Designing a minibinder against dynactin subunit 5

A lone tryptophan marks this site on dynactin subunit 5 from Triparma, sitting on a helix beside a face of strands and loops.

Target sequence: MSADTQTTQYIRTSTLSYISRSSILTTPETLLLSGKCVLTSTHLSGDDIKIGRSVCLDAGSVLKGTIVVGKNTMIGPKAEIIDSKLGSYCHVCPSASLTNCVIKDCCVVLPGSVLKNFTCPPYSVVGSENGVAVIVRQSSDNMEFLLEGQCEEMWERVGIIVESEEEQRE

Starting binder, 74 residues: QSLEELKEKLRMLQRMLARVRELIEELEKKEELSEEEIQELIRLKRMESILVIMISMTRREIRKAEAEQAAANQ

This is the structural model for those sequences.
């Protein structure tokens, strides 16, 4: 029973990150991977890649070139990030493509969006229409679809436990 | 949405975030995670990210509603 047994498809690093065996980390000139990240079937290549703590790179994601990703940012499946800087707590939805972009903190990039040479202010939901970046909303109304489509079992479990205990004891 | 409804929404989101963070910490304390547990960790981290965004935006809406109420009371 050696450390390289196939009980999982992930390798754990000394900084408690998990990297799937299918990930391709092609020699960037520098790579800084902070702790507690999860990399799933991701391809990193290019010049200089810095990934903050607790970042998730999901299946088929590609990071290429000069990249900075802030802490707790979620990169969705098949998303492609090229020569871009992303802030903390961002959500790049599946199949989104960013080239030479600056995405500030707490932004959501909508599924399949194609953004080039764009700077997104913080707290924004951004997509693309006809090849042009469009900030859709900067209010909580934009987030309802993320709640409804994401892990309903988890939302119910978390919400029900917190709310029911005090009200039921009377 | 009334101001009181927004404040209650904020409290609910904050409780959910605290619980999500507890669950993440419980997984991260383990010496070894199964593949199912790693997928759970990914789902929890995604949920944390969404909740932080929602909380930040709800706080902005509350500040706006409070300013409007104060102006109407002049």
């Amino acid at each position: 029973m050696s450390a390289d047994t196939q009980t999982t498809q992930y390798i754990r690093t000394s900084t408690l990150s998990y990297i799937s065996r299918s990930s391709i980390l092609t020699t960037p000139e520098t790579l800084l991977l902070s702790g507690k990240c999860v990399l799933t079937s991701t391809h990193l290549s290019g010049d200089d890649i810095k990934i903050g703590r607790s970042v998730c790179l999901d299946a088929g994601s590609v990071l290429k070139g000069t990249i900075v990703v802030g802490k707790n940012t979620m990169i969705g499946p098949k998303a492609e990030i090229i020569d871009s800087k992303l802030g903390s707590y961002c959500h790049v939805c599946p199949s989104a493509s960013l080239t030479n972009c600056v995405i500030k903190d707490c932004c959501v990039v909508l599924p399949g969006s194609v953004l080039k040479n764009f700077t997104c202010p913080p707290y924004s939901v951004v997509g693309s229409e006809n090849g042009v970046a469009v900030i859709v909303r900067q209010s909580s109304d934009n987030m309802e679809f993320l709640l409804e489509g994401q892990c309903e079992e988890m939302w119910e479990r978390v919400g029900i436990i917190v709310e029911s205990e005090e009200e039921q004891r009377e | 949405q009334s101001l009181e409804e927004l404040k209650e929404k904020l409290r609910m989101l904050q409780r959910m975030l605290a619980r999500v963070r507890e669950l993440i910490e419980e997984l991260e304390k383990k010496e070894e995670l199964s593949e199912e547990e790693i997928q759970e960790l990914i789902r929890l981290k995604r949920m944390e990210s969404i909740l932080v965004i929602m909380i930040s935006m709800t706080r902005r809406e509350i500040r706006k509603a409070e300013a409007e109420q104060a102006a109407a009371n002049q």

The binder's second helix runs along that face, and both of its helices touch the tryptophan, target Trp155. All structures and binding effects here come from computation rather than experiment. Mutated residues always belong to the binder, and their contact partners to the target.

Round 1. Valine goes in place of Arg19, which rests on Val158, and aspartate in place of Lys45, which hydrogen-bonds to Ser54 and the Lys36 backbone and touches Cys56 and Met74. The predicted interface is far less stable, so the starting design stays. Val19 adds Ile161 and Val162, but Asp45 keeps only Cys56, probably because it is too short and cannot donate lysine's hydrogen bonds.

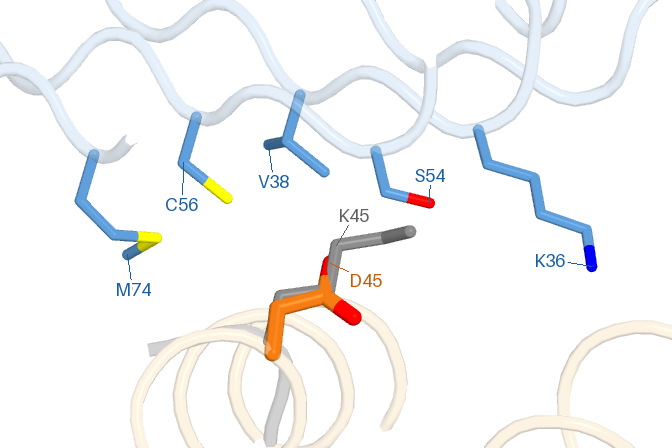
Aspartate (orange) in place of Lys45 (gray), with target Lys36, Ser54, Cys56 and Met74 in blue. These views use one predicted model apiece and draw its polar contacts as dashes; the text counts only contacts that most of the models share.

Round 2. Next come glutamine in place of that same Lys45 and valine in place of Glu48, which grazes Asn72. The computed verdict is strongly destabilizing for binding. Val48 still grazes Asn72, while Gln45 keeps the backbone bond but loses Ser54 and Met74. Lysine's reach or charge may be what is missing.

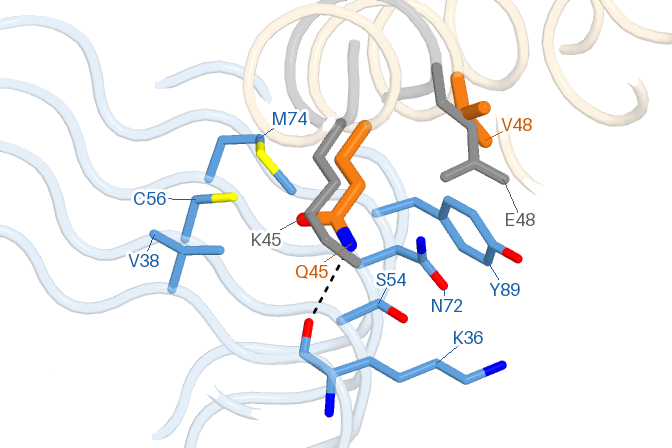
Glutamine in place of Lys45 and valine in place of Glu48, near target Lys36, Ser54 and Asn72.

Round 3. Phenylalanine goes in place of Met12, which has no steady partner, and aspartate in place of Leu33, a loop residue against Tyr18. Versus the best design so far, this is predicted to bind about equally well, and it is not kept. Phe12 reaches Ile161, and Asp33 bonds to Arg12 and Tyr18. Exposed polar bonds may gain little over bonds to water.

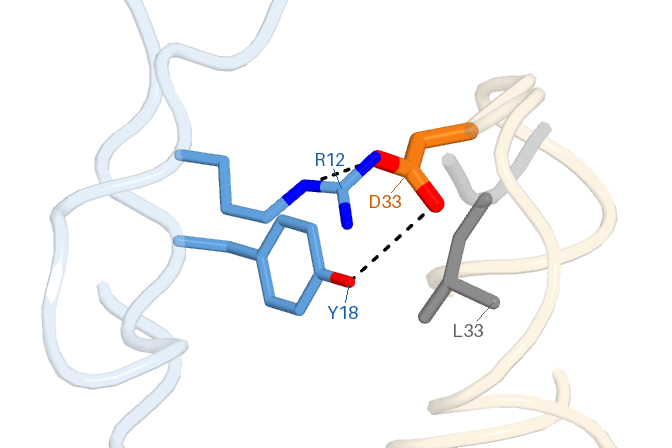
Aspartate in place of Leu33, beside target Arg12 and Tyr18.

Round 4. Aspartate goes in place of Glu35, which bonds to the Gln9 backbone, and tyrosine in place of Arg46, which salt-bridges Asp58 and touches Met74, His91 and Gln150. The pair seems to enhance predicted affinity and is carried forward. Asp35 holds the same contacts, while Tyr46 hydrogen-bonds to Asp58 and lies on Met74. A polar ring plausibly suits this mixed surface, though neither mutation is tested alone.

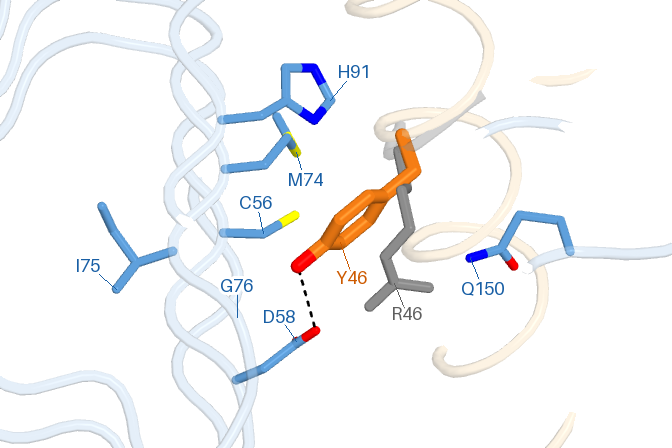
Tyrosine in place of Arg46, with target Asp58, Met74 and His91.

Round 5. This round puts glutamine in place of Leu44, now against Val158, and phenylalanine in place of Lys45, still bonded to Lys36 and Ser54. Evaluated computationally, it binds far more weakly than the best design so far. Gln44 loses steady contact, and Phe45 packs without either hydrogen bond. Both losses could matter.

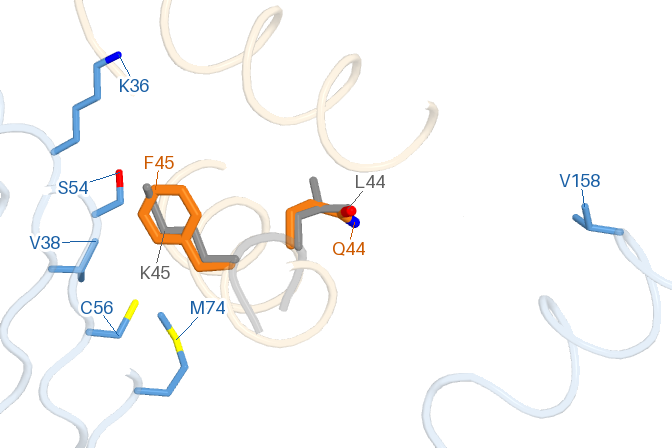
Phenylalanine in place of Lys45 and glutamine in place of Leu44, with target Lys36, Met74 and Val158.

Round 6. Serine goes in place of Arg43, which touches Met154 near the like-charged Arg157, and threonine in place of Ser49, which touches Met74 and bonds to His91 and the Asn72 backbone. Should both be made, recognition is expected to improve, so they are kept. Ser43 only brushes Gln150, while Thr49 retains the Asn72 bond and packs against Met74 and Tyr89. Reduced repulsion, the added methyl group or both may help.

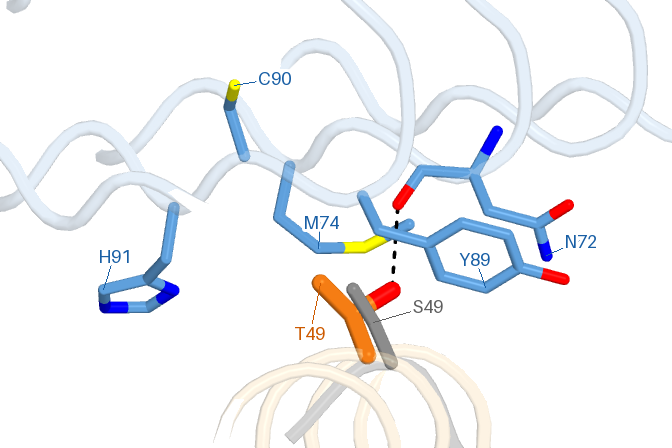
Threonine in place of Ser49, among target Asn72, Met74 and Tyr89.

Round 7. Glutamine goes in place of Glu28, which salt-bridges Lys36, and isoleucine in place of Ser56, which meets Tyr123. The modelled interface is less stable. Both retain their neighbours, but the salt bridge disappears, making the lost charge a reasonable suspect.

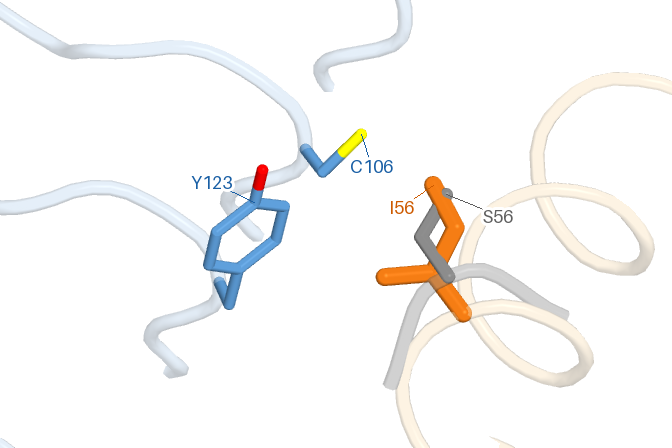
Isoleucine in place of Ser56, near target Cys106 and Tyr123.

Round 8. Glutamine in place of Glu28 returns, with tyrosine in place of Thr49, which sits among Asn72, Met74 and Tyr89. The predicted verdict is strongly destabilizing. Tyr49 touches Met74, Cys90 and His91 without the Asn72 bond, and binder Ile53 and Met54 lose some packing. The steeper drop than in round 7 suggests that the ring is too bulky.

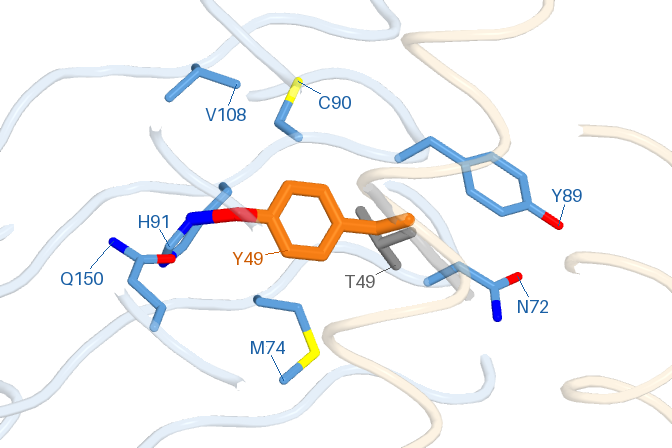
Tyrosine in place of Thr49, with target Met74, Cys90 and His91.

Round 9. Phenylalanine goes in place of Leu33, against Tyr18, and glutamine in place of Glu40, which salt-bridges Arg157. Versus the best design so far, predicted binding is about equal, and neither is kept. Phe33 adds Thr8, Tyr10 and Arg12, while Gln40 gives up the bridge. The effects may cancel, or both may be small.

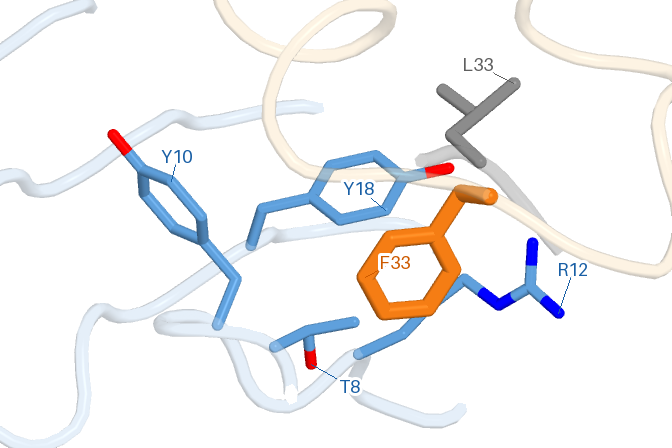
Phenylalanine in place of Leu33, with target Thr8, Tyr10, Arg12 and Tyr18.

Round 10. Lysine goes in place of Thr49, the Asn72 partner, and glycine in place of Arg60, which leans on Tyr123. This seems to diminish predicted affinity sharply. Lys49 bonds to the Ser54 backbone instead, and binder Gly60 and Met57 lose Tyr123. Lysine may be too long here, and glycine may loosen the helix.

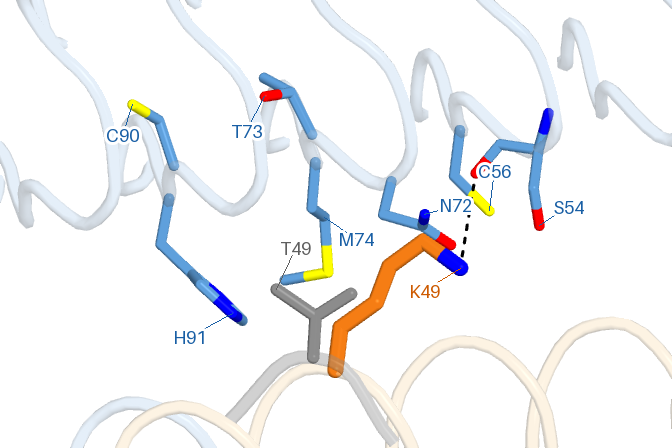
Lysine in place of Thr49, near target Ser54, Cys56 and Asn72.

Round 11. The mutations are phenylalanine in place of Met16, against Trp155 and Val158, and tyrosine in place of Ile42, against Val38. As modelled, this binds about as strongly as the best design so far, which stays. Phe16 keeps both partners. Tyr42 bonds to Asp58 as binder Tyr46 lets go of it, which looks like an even exchange.

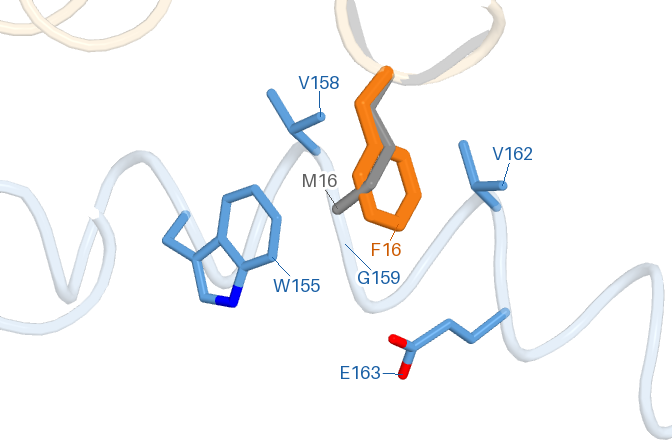
Phenylalanine in place of Met16, beside target Trp155 and Val158.

Round 12. Histidine goes in place of Tyr46, which contacts Asp58, Met74 and His91, and lysine in place of Glu61, which bonds to the Ser140 backbone. Should both be made, predicted recognition continues much as before, and neither is adopted. His46 keeps the Asp58 bond, and Lys61 salt-bridges Asp141. A smaller polar ring can apparently do tyrosine's job.

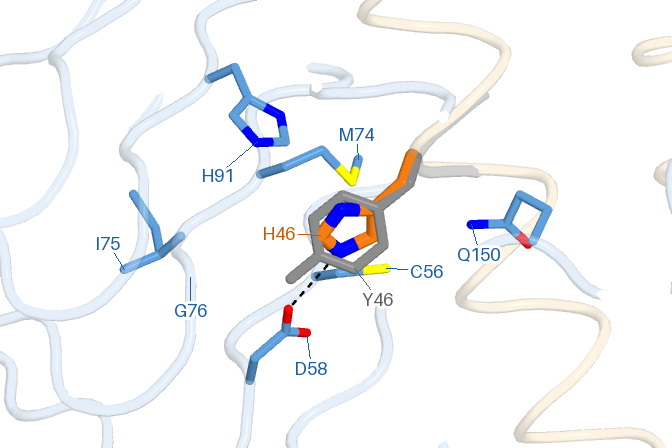
Histidine in place of Tyr46, with target Asp58, Met74 and His91.

Round 13. Serine goes in place of that same Tyr46, and tyrosine in place of Ile53, which nestles among Tyr89, Cys90, Cys106, Val108 and Met143. The computed interface is less stable. Ser46 keeps only Met74, and Tyr53 shifts toward Tyr123 and Val125. Serine is probably too short for Asp58, and tyrosine may fit the hydrophobic pocket poorly.

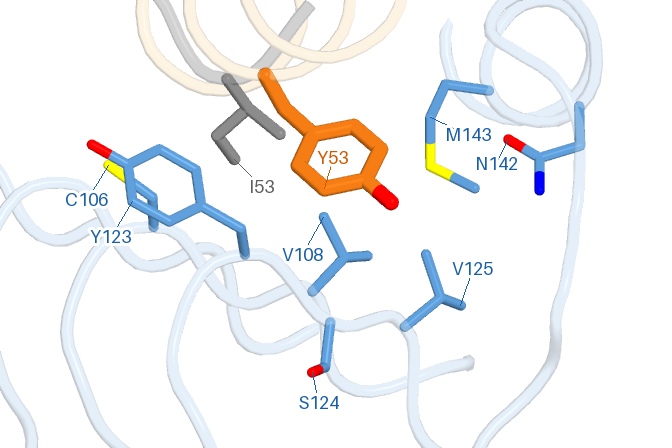
Tyrosine in place of Ile53, with target Val108, Tyr123, Val125 and Met143.

Round 14. Phenylalanine goes in place of Leu23, against Arg157, and threonine in place of Ile42, against Val38. The predicted verdict is roughly neutral, so the design stays as it is. Phe23 adds Val158 and Ile161, Thr42 moves to Cys56, and binder Gln39 loses its Tyr10 bond. Gains and losses may balance.

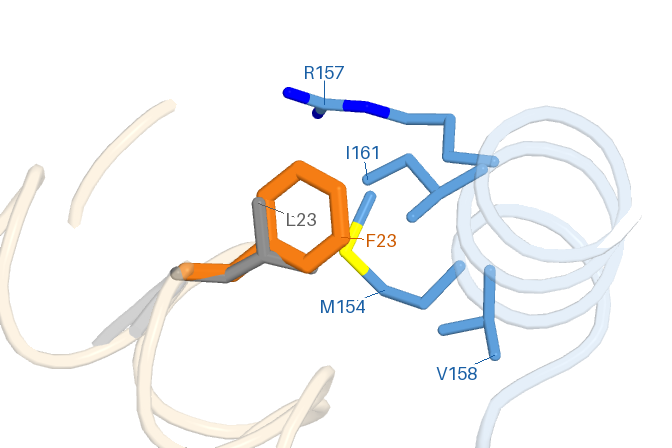
Phenylalanine in place of Leu23, near target Arg157, Val158 and Ile161.

Round 15. Tyrosine goes in place of Lys9, which bonds to Ser140, and tryptophan in place of Ile50, against His91, Leu146 and Leu147. Versus the best design so far, this is expected to bind about equally well and is not kept. Tyr9 only skims Glu144, while Trp50 reaches Trp155 and bonds to the Met143 backbone. There seems to be room for bulk, but the contacts don't explain why no gain follows.

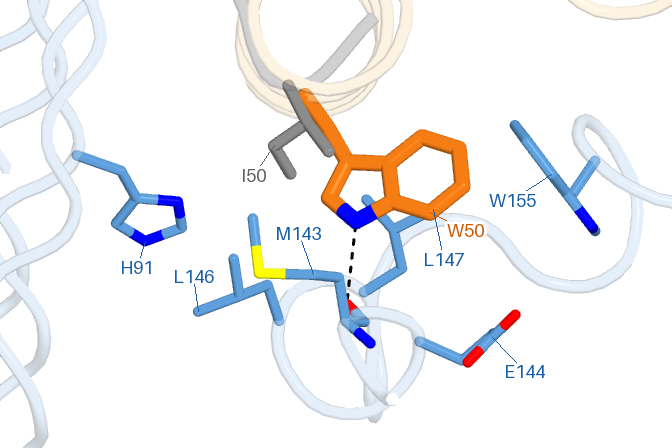
Tryptophan in place of Ile50, among target Met143, Leu146, Leu147 and Trp155.

Round 16. Glutamate goes in place of Asp35, which touches Thr8 and Gln9, and threonine in place of Ile53 in its hydrophobic pocket. Together they seem to diminish computed affinity greatly. Glu35 holds the same contacts, whereas Thr53 bonds to the Tyr89 backbone but loses Cys90 and Val108. Poorer filling of the pocket is a likely cause, though reversing a round 4 mutation may contribute.

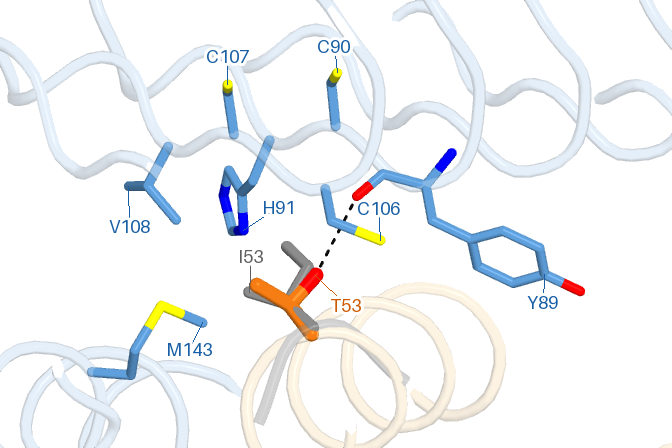
Threonine in place of Ile53, with target Tyr89, Cys106, Val108 and Met143.

The best design overall comes from round 6. It carries Asp35, Ser43, Tyr46 and Thr49, has a confidently modelled interface, and is predicted to bind far better than the start.

Final sequence: QSLEELKEKLRMLQRMLARVRELIEELEKKEELSDEEIQELISLKYMETILVIMISMTRREIRKAEAEQAAANQ

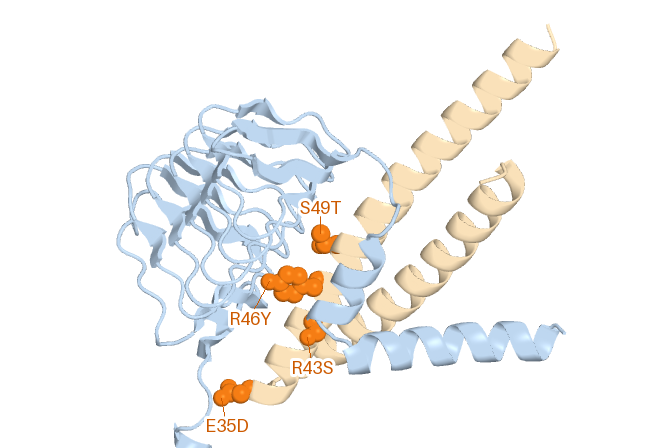
The final complex, with the target pale blue, the binder pale orange and side chains that differ from the start as orange spheres.

So what does this target want? Mutations come in pairs, so lessons about single positions are inferences, but the predictions point to the middle of the binder's second helix. They favor lysine at 45 to reach the Lys36 backbone, a hydrogen-bonding ring at 46 facing Asp58, a small polar residue such as threonine at 49 beside Asn72, and isoleucine at 53 to fill the hydrophobic pocket. They also lean toward glutamate at 28 opposite Lys36 and a neutral residue at 43 near Arg157.

Larger aromatics at binder positions 12, 16, 23, 33, 42 and 50 appear tolerated, with no clear predicted gain. The predictions argue against replacing Lys45, shrinking 46 to serine, putting long or bulky side chains at 49, or trading Ile53 for something larger or more polar.